Side-chain changes in a minibinder against a DUF4440 domain-containing protein

The target was a DUF4440 domain-containing protein from Gammaproteobacteria.

Target sequence: MLEQAVYRIGANVQSNLQHAEQLLVLLQSAINQRNWSLFSSCFSEDAVLVNLFGQRLTGPAQLIDYQQQLIDRHQDRVWIYQLLHLQQLDLDTFLINAEQQWYQRGRQHKVGLSCTPLYVAKRQGEKWQICAGNML

Starting minibinder: MSEELQKLFLKRLQIAYSSGKVDEAVKEAKKQAKSLPGKEKKQLETVVKLIKGFDKVIKKRRKENGPNYLISLFDFNDFVDEVDQ

The predicted pose of the binder on its target:
């Protein structure tokens, strides 16, 4: 009642925030559950992401392969996304700044440095998909 | 390793691997260190040693996992943890 009632501003603004948060929650869930169908649904077919070391990944198949390698190395890590900032560029395009953190399963403090990717997400019908950005 | 040093180390690694020329990045960092005052010079000289150590680990992983091995933030964090032990 408290926070949610206070933040009832307008349907369009709250709807945009909810969509961006839902996309991050879906991505986080897909990674933590190894749900590659759900993971793929978070990205457009022509998605282009660049990692922190300048390596370019194109399309859901390459993104899945990369994400799988990361998970396989550290299977005990829980992936956490948080929304830091949302900017709507036009009706069908968001800029999403997120924070990525990792915790070892069963522990309360993060593992290593976090990162703060910037994603471009575009509307596809009633869903939003990441089409560009950077990643770890 | 302090957070300040970790951030400088990561920044220099990103430059090195984004350029694809780790040896040139190390050479440039050494050159820059010569013109810096005491603390900053020591920090950058330490980072040069860390980059060389990190590169050795990555070369080993590429040898073991193939040339398509992609470097990630997890490689960085694992290396920092190993150095701190």
């Amino acid at each position: 009642m408290l926070e949610q009632a206070v933040y009832r501003i307008g349907a369009n603004v709250q709807s945009n925030l909810q969509h961006a948060e839902q996309l991050l929650v879906l991505l986080q869930s897909a990674i933590n559950q190894r749900n590659w169908s759900l993971f793929s649904s978070c990205f457009s077919e022509d998605a282009v992401l660049v990692n922190l070391f300048g390596q370019r990944l194109t399309g859901p198949a390459q993104l899945i392969d990369y994400q799988q390698q990361l998970i396989d190395r550290h299977q005990d890590r829980v992936w956490i996304y948080q929304l830091l900032h949302l900017q709507q560029l036009d009706l069908d395009t968001f800029l999403i700044n997120a924070e990525q953190q990792w915790y070892q399963r069963g522990r309360q403090h993060k593992v290593g440095l976090s990162c703060t990717p910037l994603y471009v997400a575009k509307r596809q019908g009633e869903k939003w998909q990441i089409c560009a950005g950077n990643m770890l | 390793m302090s957070e300040e040093l970790q951030k400088l180390f990561l920044k220099r690694l990103q430059i090195a691997y984004s350029s694809g020329k780790v040896d040139e990045a190390v050479k440039e960092a050494k050159k820059q260190a010569k013109s810096l005052p005491g603390k900053e010079k020591k920090q950058l000289e330490t980072v040069v040693k860390l980059i060389k150590g990190f590169d050795k680990v990555i070369k080993k992983r590429r040898k073991e996992n193939g040339p398509n091995y992609l470097i990630s933030l997890f490689d960085f964090n694992d290396f920092v943890d190993e150095v701190d032990q």

All structures and binding effects here were predicted by a model, and experiments might show something different.

1. Q14S+F74A on the binder raised predicted binding relative to the starting design. In helix 1, serine kept the hydrogen bond that glutamine had made to the backbone of target L52. In helix 4, F74 had lain against target L70, H74, R77, W79, W102 and L136, whereas alanine reached only target R73 and H74. Elsewhere, binder K7 and L10 met target L113, and binder S18 bonded to the backbone of target G54, while binder L73 and N77 lost their contacts with target L52 and L113, respectively. Smaller side chains may have let helix 1 settle closer, although neither change was tested alone. This candidate became the parent, the design on which further changes were made.

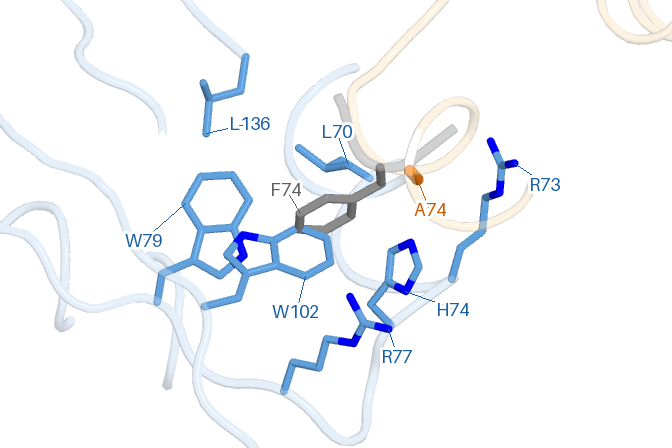
F74A, with the old side chain in gray, the new one in orange, and target residues including R73, H74 and W102 in blue. Dashes in these pictures mark polar contacts in a single prediction; some don't hold up in repeat predictions, and the text doesn't count them.

2. L73F+D75Y was evaluated for its effect on binding, and the prediction was unfavorable. In helix 4, L73 had touched target C115 and L136, but phenylalanine kept only the latter. Tyrosine gave up the salt bridge from binder D75 to target R73 and found no lasting partner, and the hydrogen bond from binder Y69 to that arginine also disappeared. Lost polar pairing was a plausible cause, though the bulkier ring at binder position 73 could have contributed. The parent was kept.

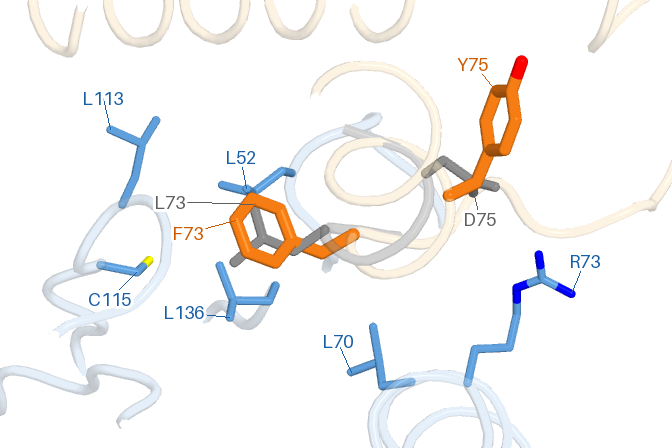
L73F+D75Y, shown with target residues including R73, C115 and L136.

3. For the R61W variant, the interface was predicted to bind worse. Binder R61, in helix 3, had sat near target R73, so removing its positive charge might have been expected to relieve repulsion. Tryptophan, however, made no stable contact with the target. Binder Y69, S72 and L73 gained packing, but binder D78 lost its salt bridge to target R73, and binder Y69 lost its backbone hydrogen bond to target Q55. These indirect losses may have outweighed any relief, and the change was dropped.

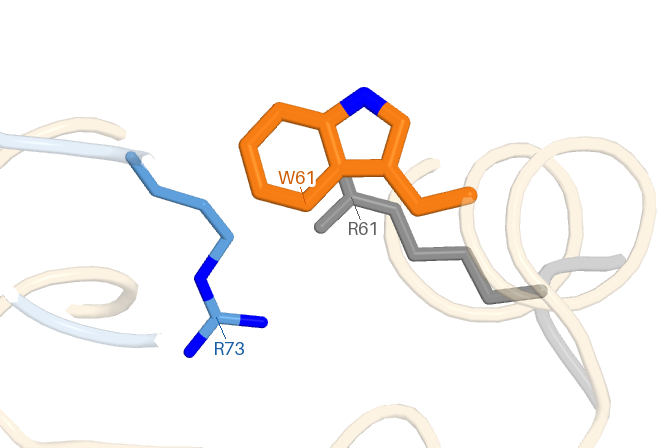
R61W, shown with target R73.

4. Engineered into the parent, Q6L preserved predicted binding. Both glutamine and leucine at this helix 1 position rested against target L113, while binder L10 lost its contact with that residue in the variant. A more hydrophobic partner for the target leucine thus brought no evident net gain, and the parent retained Q6.

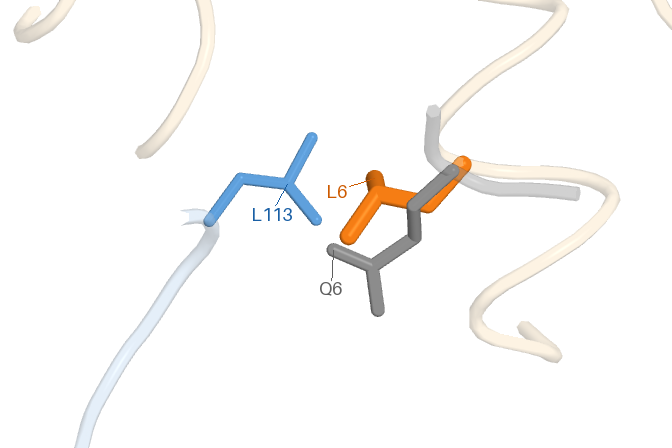
Q6L, shown with target L113.

5. D81Q, within the binding region, had a neutral influence on predicted binding. The aspartate in helix 4 had formed a salt bridge with target R77, and glutamine made no persistent contact in its place. That ion pair apparently contributed little, as often happens when water competes for the charged groups. The change was not carried forward.

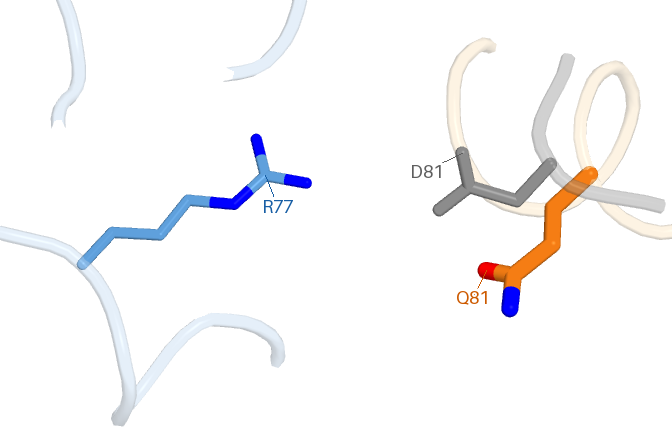
D81Q, shown with target R77.

6. S14N on the binder lowered predicted binding relative to the parent. Asparagine kept the hydrogen bond to the backbone of target L52, and binder F54 gained contact with target F53, but binder S18 lost its bond to the backbone of target G54. That bond had also been absent with the original glutamine, which suggested that the larger amides kept this part of helix 1 from seating as it did with serine. S14 stayed.

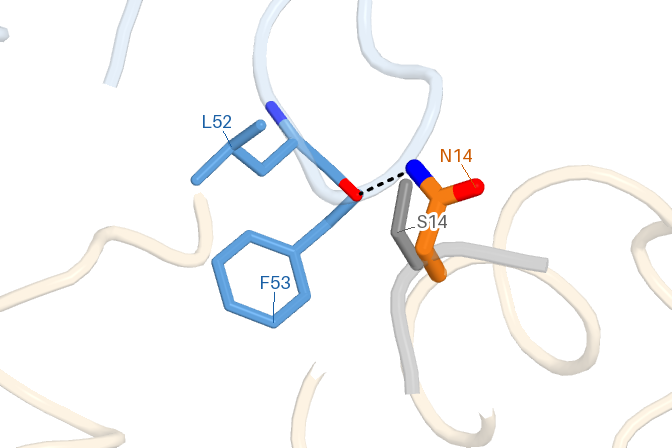
S14N, shown with target L52 and F53.

7. R61K+A74S was assessed for binding, and the computed verdict was unfavorable. Lysine left a positive charge near target R73, much as before. Serine exchanged the packing of alanine against target R73 and H74 for a hydrogen bond to the backbone of target L70, and binder Y69 lost its bond to target R73. The new hydrogen bond may not have repaid the cost of stripping water from a hydroxyl group, but the two changes could not be separated. Neither was kept.

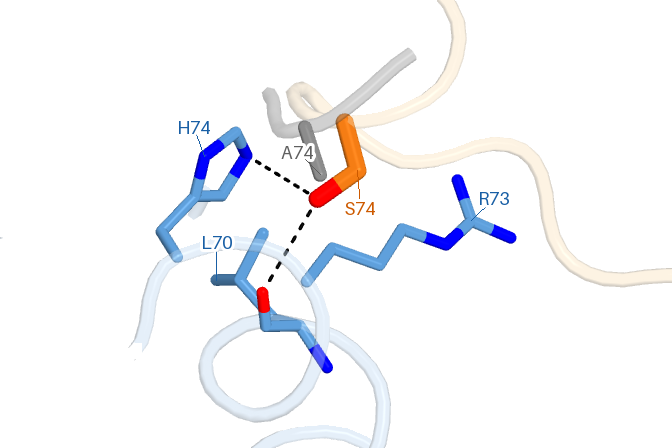
A74S, shown with target L70, R73 and H74.

8. For the E3D+D75S variant, the modelled interface bound worse. Binder E3, in helix 1, had only grazed target L113, and the shorter aspartate had no regular contact. Serine at binder position 75 removed the salt bridge to target R73. This seemed the likelier cause, since candidate 2 had lost the same bridge, although neither candidate isolated it. The parent remained unchanged.

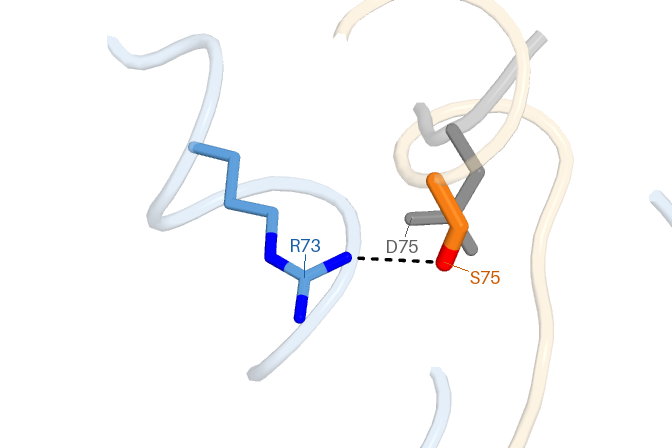
D75S, shown with target R73.

9. Introduced into the parent, L13K greatly loosened predicted binding. The leucine in helix 1 had lain against the ring of target F53. The variant could not be placed reliably on the target, so its contacts were unknown. A charged side chain was probably a poor match for this nonpolar surface, and L13 was retained.

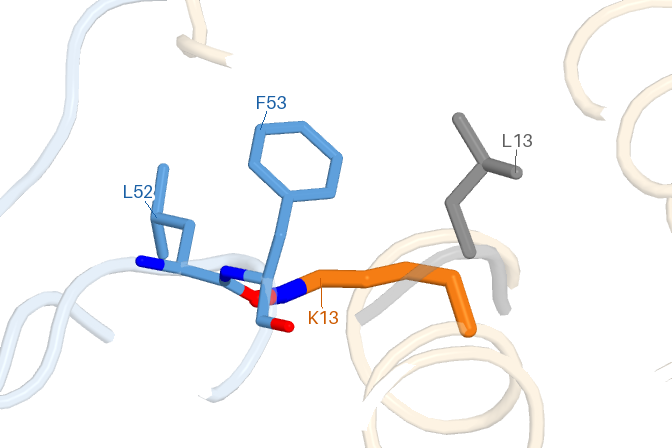
L13K, shown with target L52 and F53.

10. K7I+L70W, within the binding region, favored predicted binding. Isoleucine in helix 1 touched target L113, as lysine had. In the loop before helix 4, binder L70 had contacted target Q55, L57 and Y66. Tryptophan kept these, extended to target Q62 and D65, and formed a hydrogen bond to D65 and a backbone hydrogen bond to target Q69. Binder F54 also met target F53. The indole offered a broad surface and an NH donor, which plausibly suited this partly polar patch, though isoleucine may have helped too. This candidate became the parent.

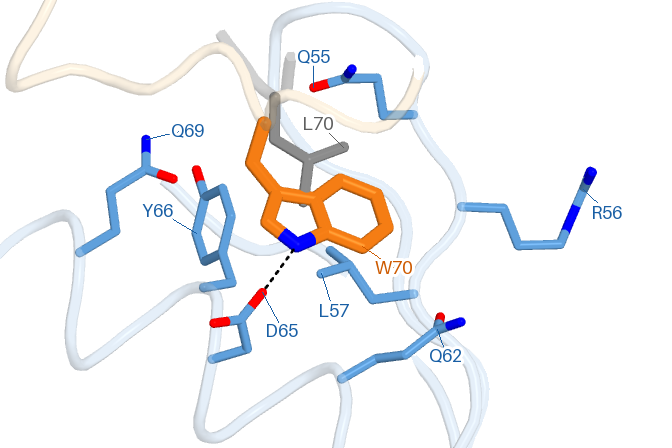
L70W, shown with target residues including Q55, L57, Q62, D65 and Y66.

11. E3W+D75E on the binder sent predicted binding far below that of the new parent. Binder E3 had made only glancing contact with target L113, while binder D75 had paired with target R73. No trustworthy arrangement of the complex emerged for the variant. Glutamate kept the charge but carried it farther from the backbone, and tryptophan added considerable bulk, so either could have disturbed the fit. Both were discarded.

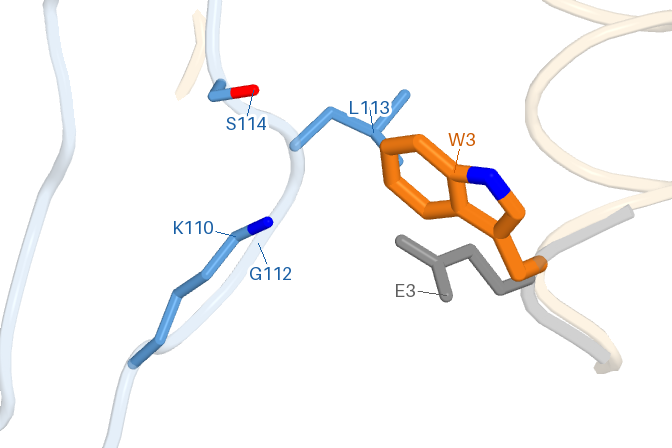
E3W, with the variant laid onto the parent's pose near target K110, G112, L113 and S114.

12. Y69P+D75E was evaluated against the parent, and the prediction for binding was strongly unfavorable. In the binder loop, Y69 had made a backbone hydrogen bond to target Q55 and a hydrogen bond to target R73, the salt-bridge partner of binder D75. The variant's position on the target was too uncertain to interpret. Proline lacks both the hydroxyl and a backbone NH, and may have distorted the loop. D75E, shared with candidate 11, was also a suspect, and neither change was adopted.

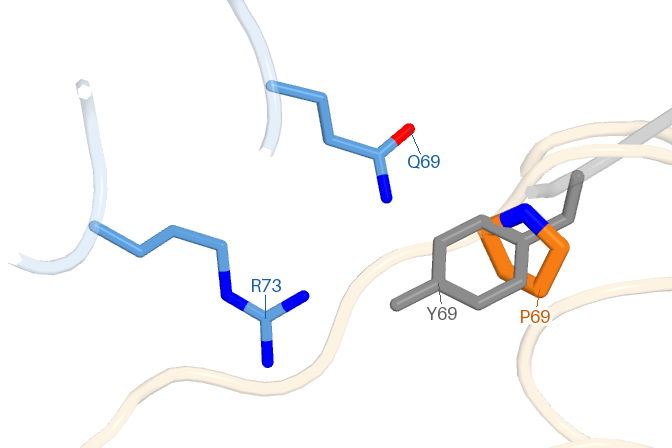
Y69P, with the variant laid onto the parent's pose near target Q69 and R73.

13. For the D75S+F76Y variant, the interface was predicted to bind far worse. Serine again removed the salt bridge to target R73. Next to it in helix 4, F76 had packed against target L113, which tyrosine only brushed. Binder F54 and I71 also lost their packing against target F53 and Q55, respectively. Adding a hydroxyl at a hydrophobic contact may have compounded the loss of the charge pair. The parent was kept.

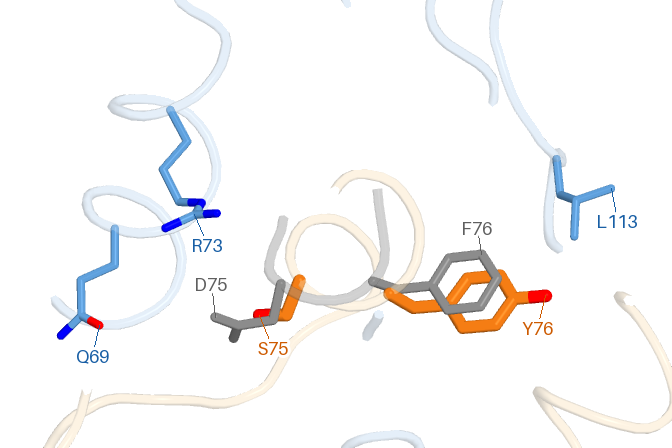
D75S+F76Y, shown with target Q69, R73 and L113.

14. Built into the parent, Q6Y loosened predicted binding. In this background glutamine only skimmed target L113, and tyrosine did the same, so the local contacts did not explain the result. Farther away, binder F54 left target F53, and binder D78 lost its salt bridge to target R73, as in candidate 3. The ring may have shifted the binder in a way that the smaller leucine of candidate 4 had not. Q6 stayed.

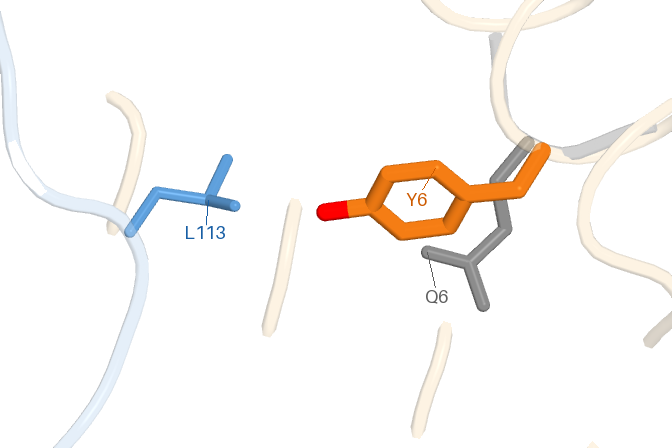
Q6Y near target L113, with the parent laid onto the variant's pose.

15. N77Y, within the binding region, favored computed binding to the target. The asparagine in helix 4 had made only faint contact with target H74, R77 and W102. Tyrosine settled against target W102 and G112 and formed a hydrogen bond to the backbone of target L113, while binder S72 gained contact with target L70. The longer aromatic side chain appeared to fill space that asparagine had left open, with a polar tip suited to exposed backbone. This candidate became the parent.

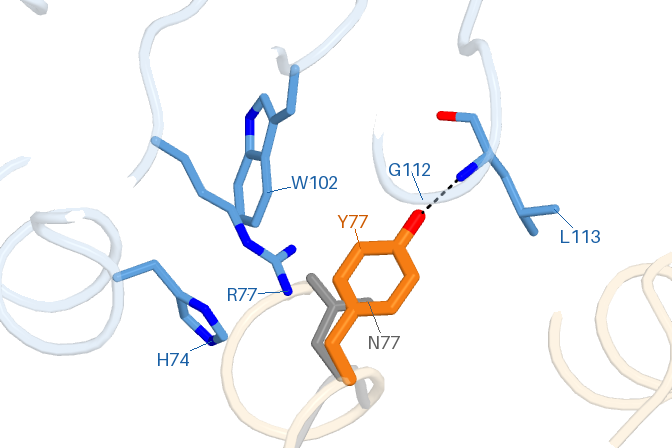
N77Y, shown with target H74, R77, W102, G112 and L113.

16. I71H on the binder brought predicted binding sharply down from that of the parent. Like isoleucine, histidine at this loop position made backbone hydrogen bonds to target N51 and Q55 and packed against target F53 and Q55. The contacts therefore did not account for the drop. Burying a polar imidazole may have been costly, or the branched isoleucine may have supported the loop's shape better. I71 was retained.

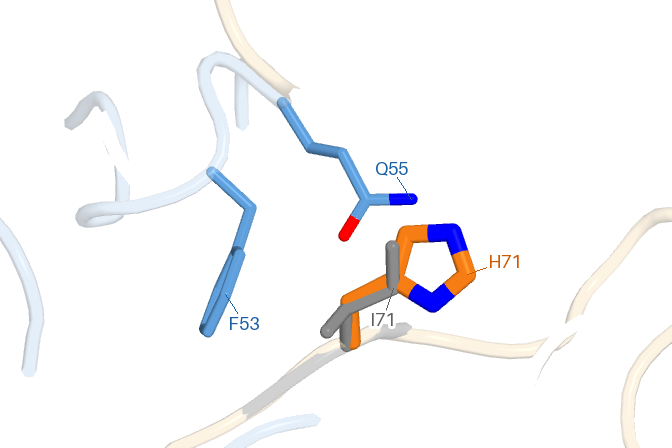
I71H, shown with target F53 and Q55.

17. W70Q+L73V was evaluated for binding, and the modelled effect was strongly unfavorable. Glutamine still touched target Q55 and Y66, but lost the reach of tryptophan to target L57 and Q62 and its hydrogen bond to target D65. Valine kept target L136 and traded target L52 for L70 and W102. Binder L13 and F54 both came away from target F53, and binder I71 lost its packing against target Q55. Shrinking these side chains seemed to unsettle the wider interface, though their separate shares were unknown. Neither change was kept.

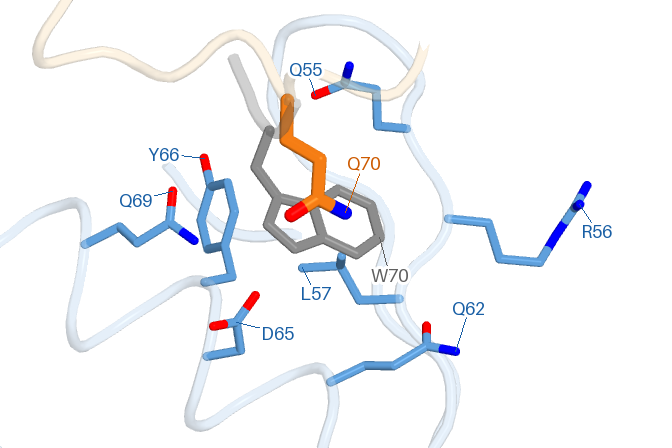
W70Q, shown with target residues including Q55, L57, Q62, D65 and Y66.

The best design overall was candidate 15, which carried K7I+Q14S+L70W+F74A+N77Y. It was predicted to bind far better than the starting design, and its interface was modelled with confidence.

Final minibinder: MSEELQILFLKRLSIAYSSGKVDEAVKEAKKQAKSLPGKEKKQLETVVKLIKGFDKVIKKRRKENGPNYWISLADFYDFVDEVDQ

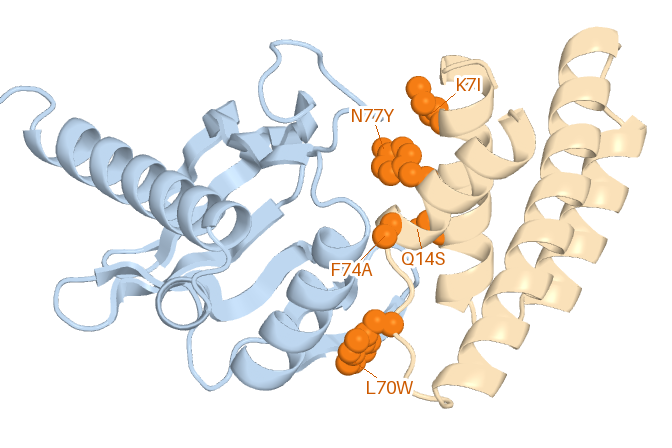
The whole final complex, with the target in pale blue, the binder in pale orange, and the side chains that differ from the start as orange spheres.

The predictions favored a binder with large aromatic side chains that could both pack and form hydrogen bonds. Tryptophan at binder position 70 covered the target surface around L57, D65 and Y66, and tyrosine at binder position 77 spanned target W102 and the L113 backbone. Only the tyrosine's benefit was isolated by a single change. Around target F53, the predictions favored aliphatic residues at binder positions 13 and 71, while target L113 was met by nonpolar side chains such as binder I7. The better designs also had small residues at binder positions 14 and 74, serine and alanine respectively.

Around target R73, the predictions favored keeping binder D75, D78 and Y69 as polar partners. Every candidate that replaced D75 fared worse, even with glutamate, although each carried another change as well. Binder position 81 tolerated the loss of its charge, and position 6 accepted leucine but not tyrosine. The computed results argued against charged or polar replacements facing target F53, against an amide at binder position 14, against shrinking binder W70 and L73 together, and against assuming that removing the like charge at binder R61 would help.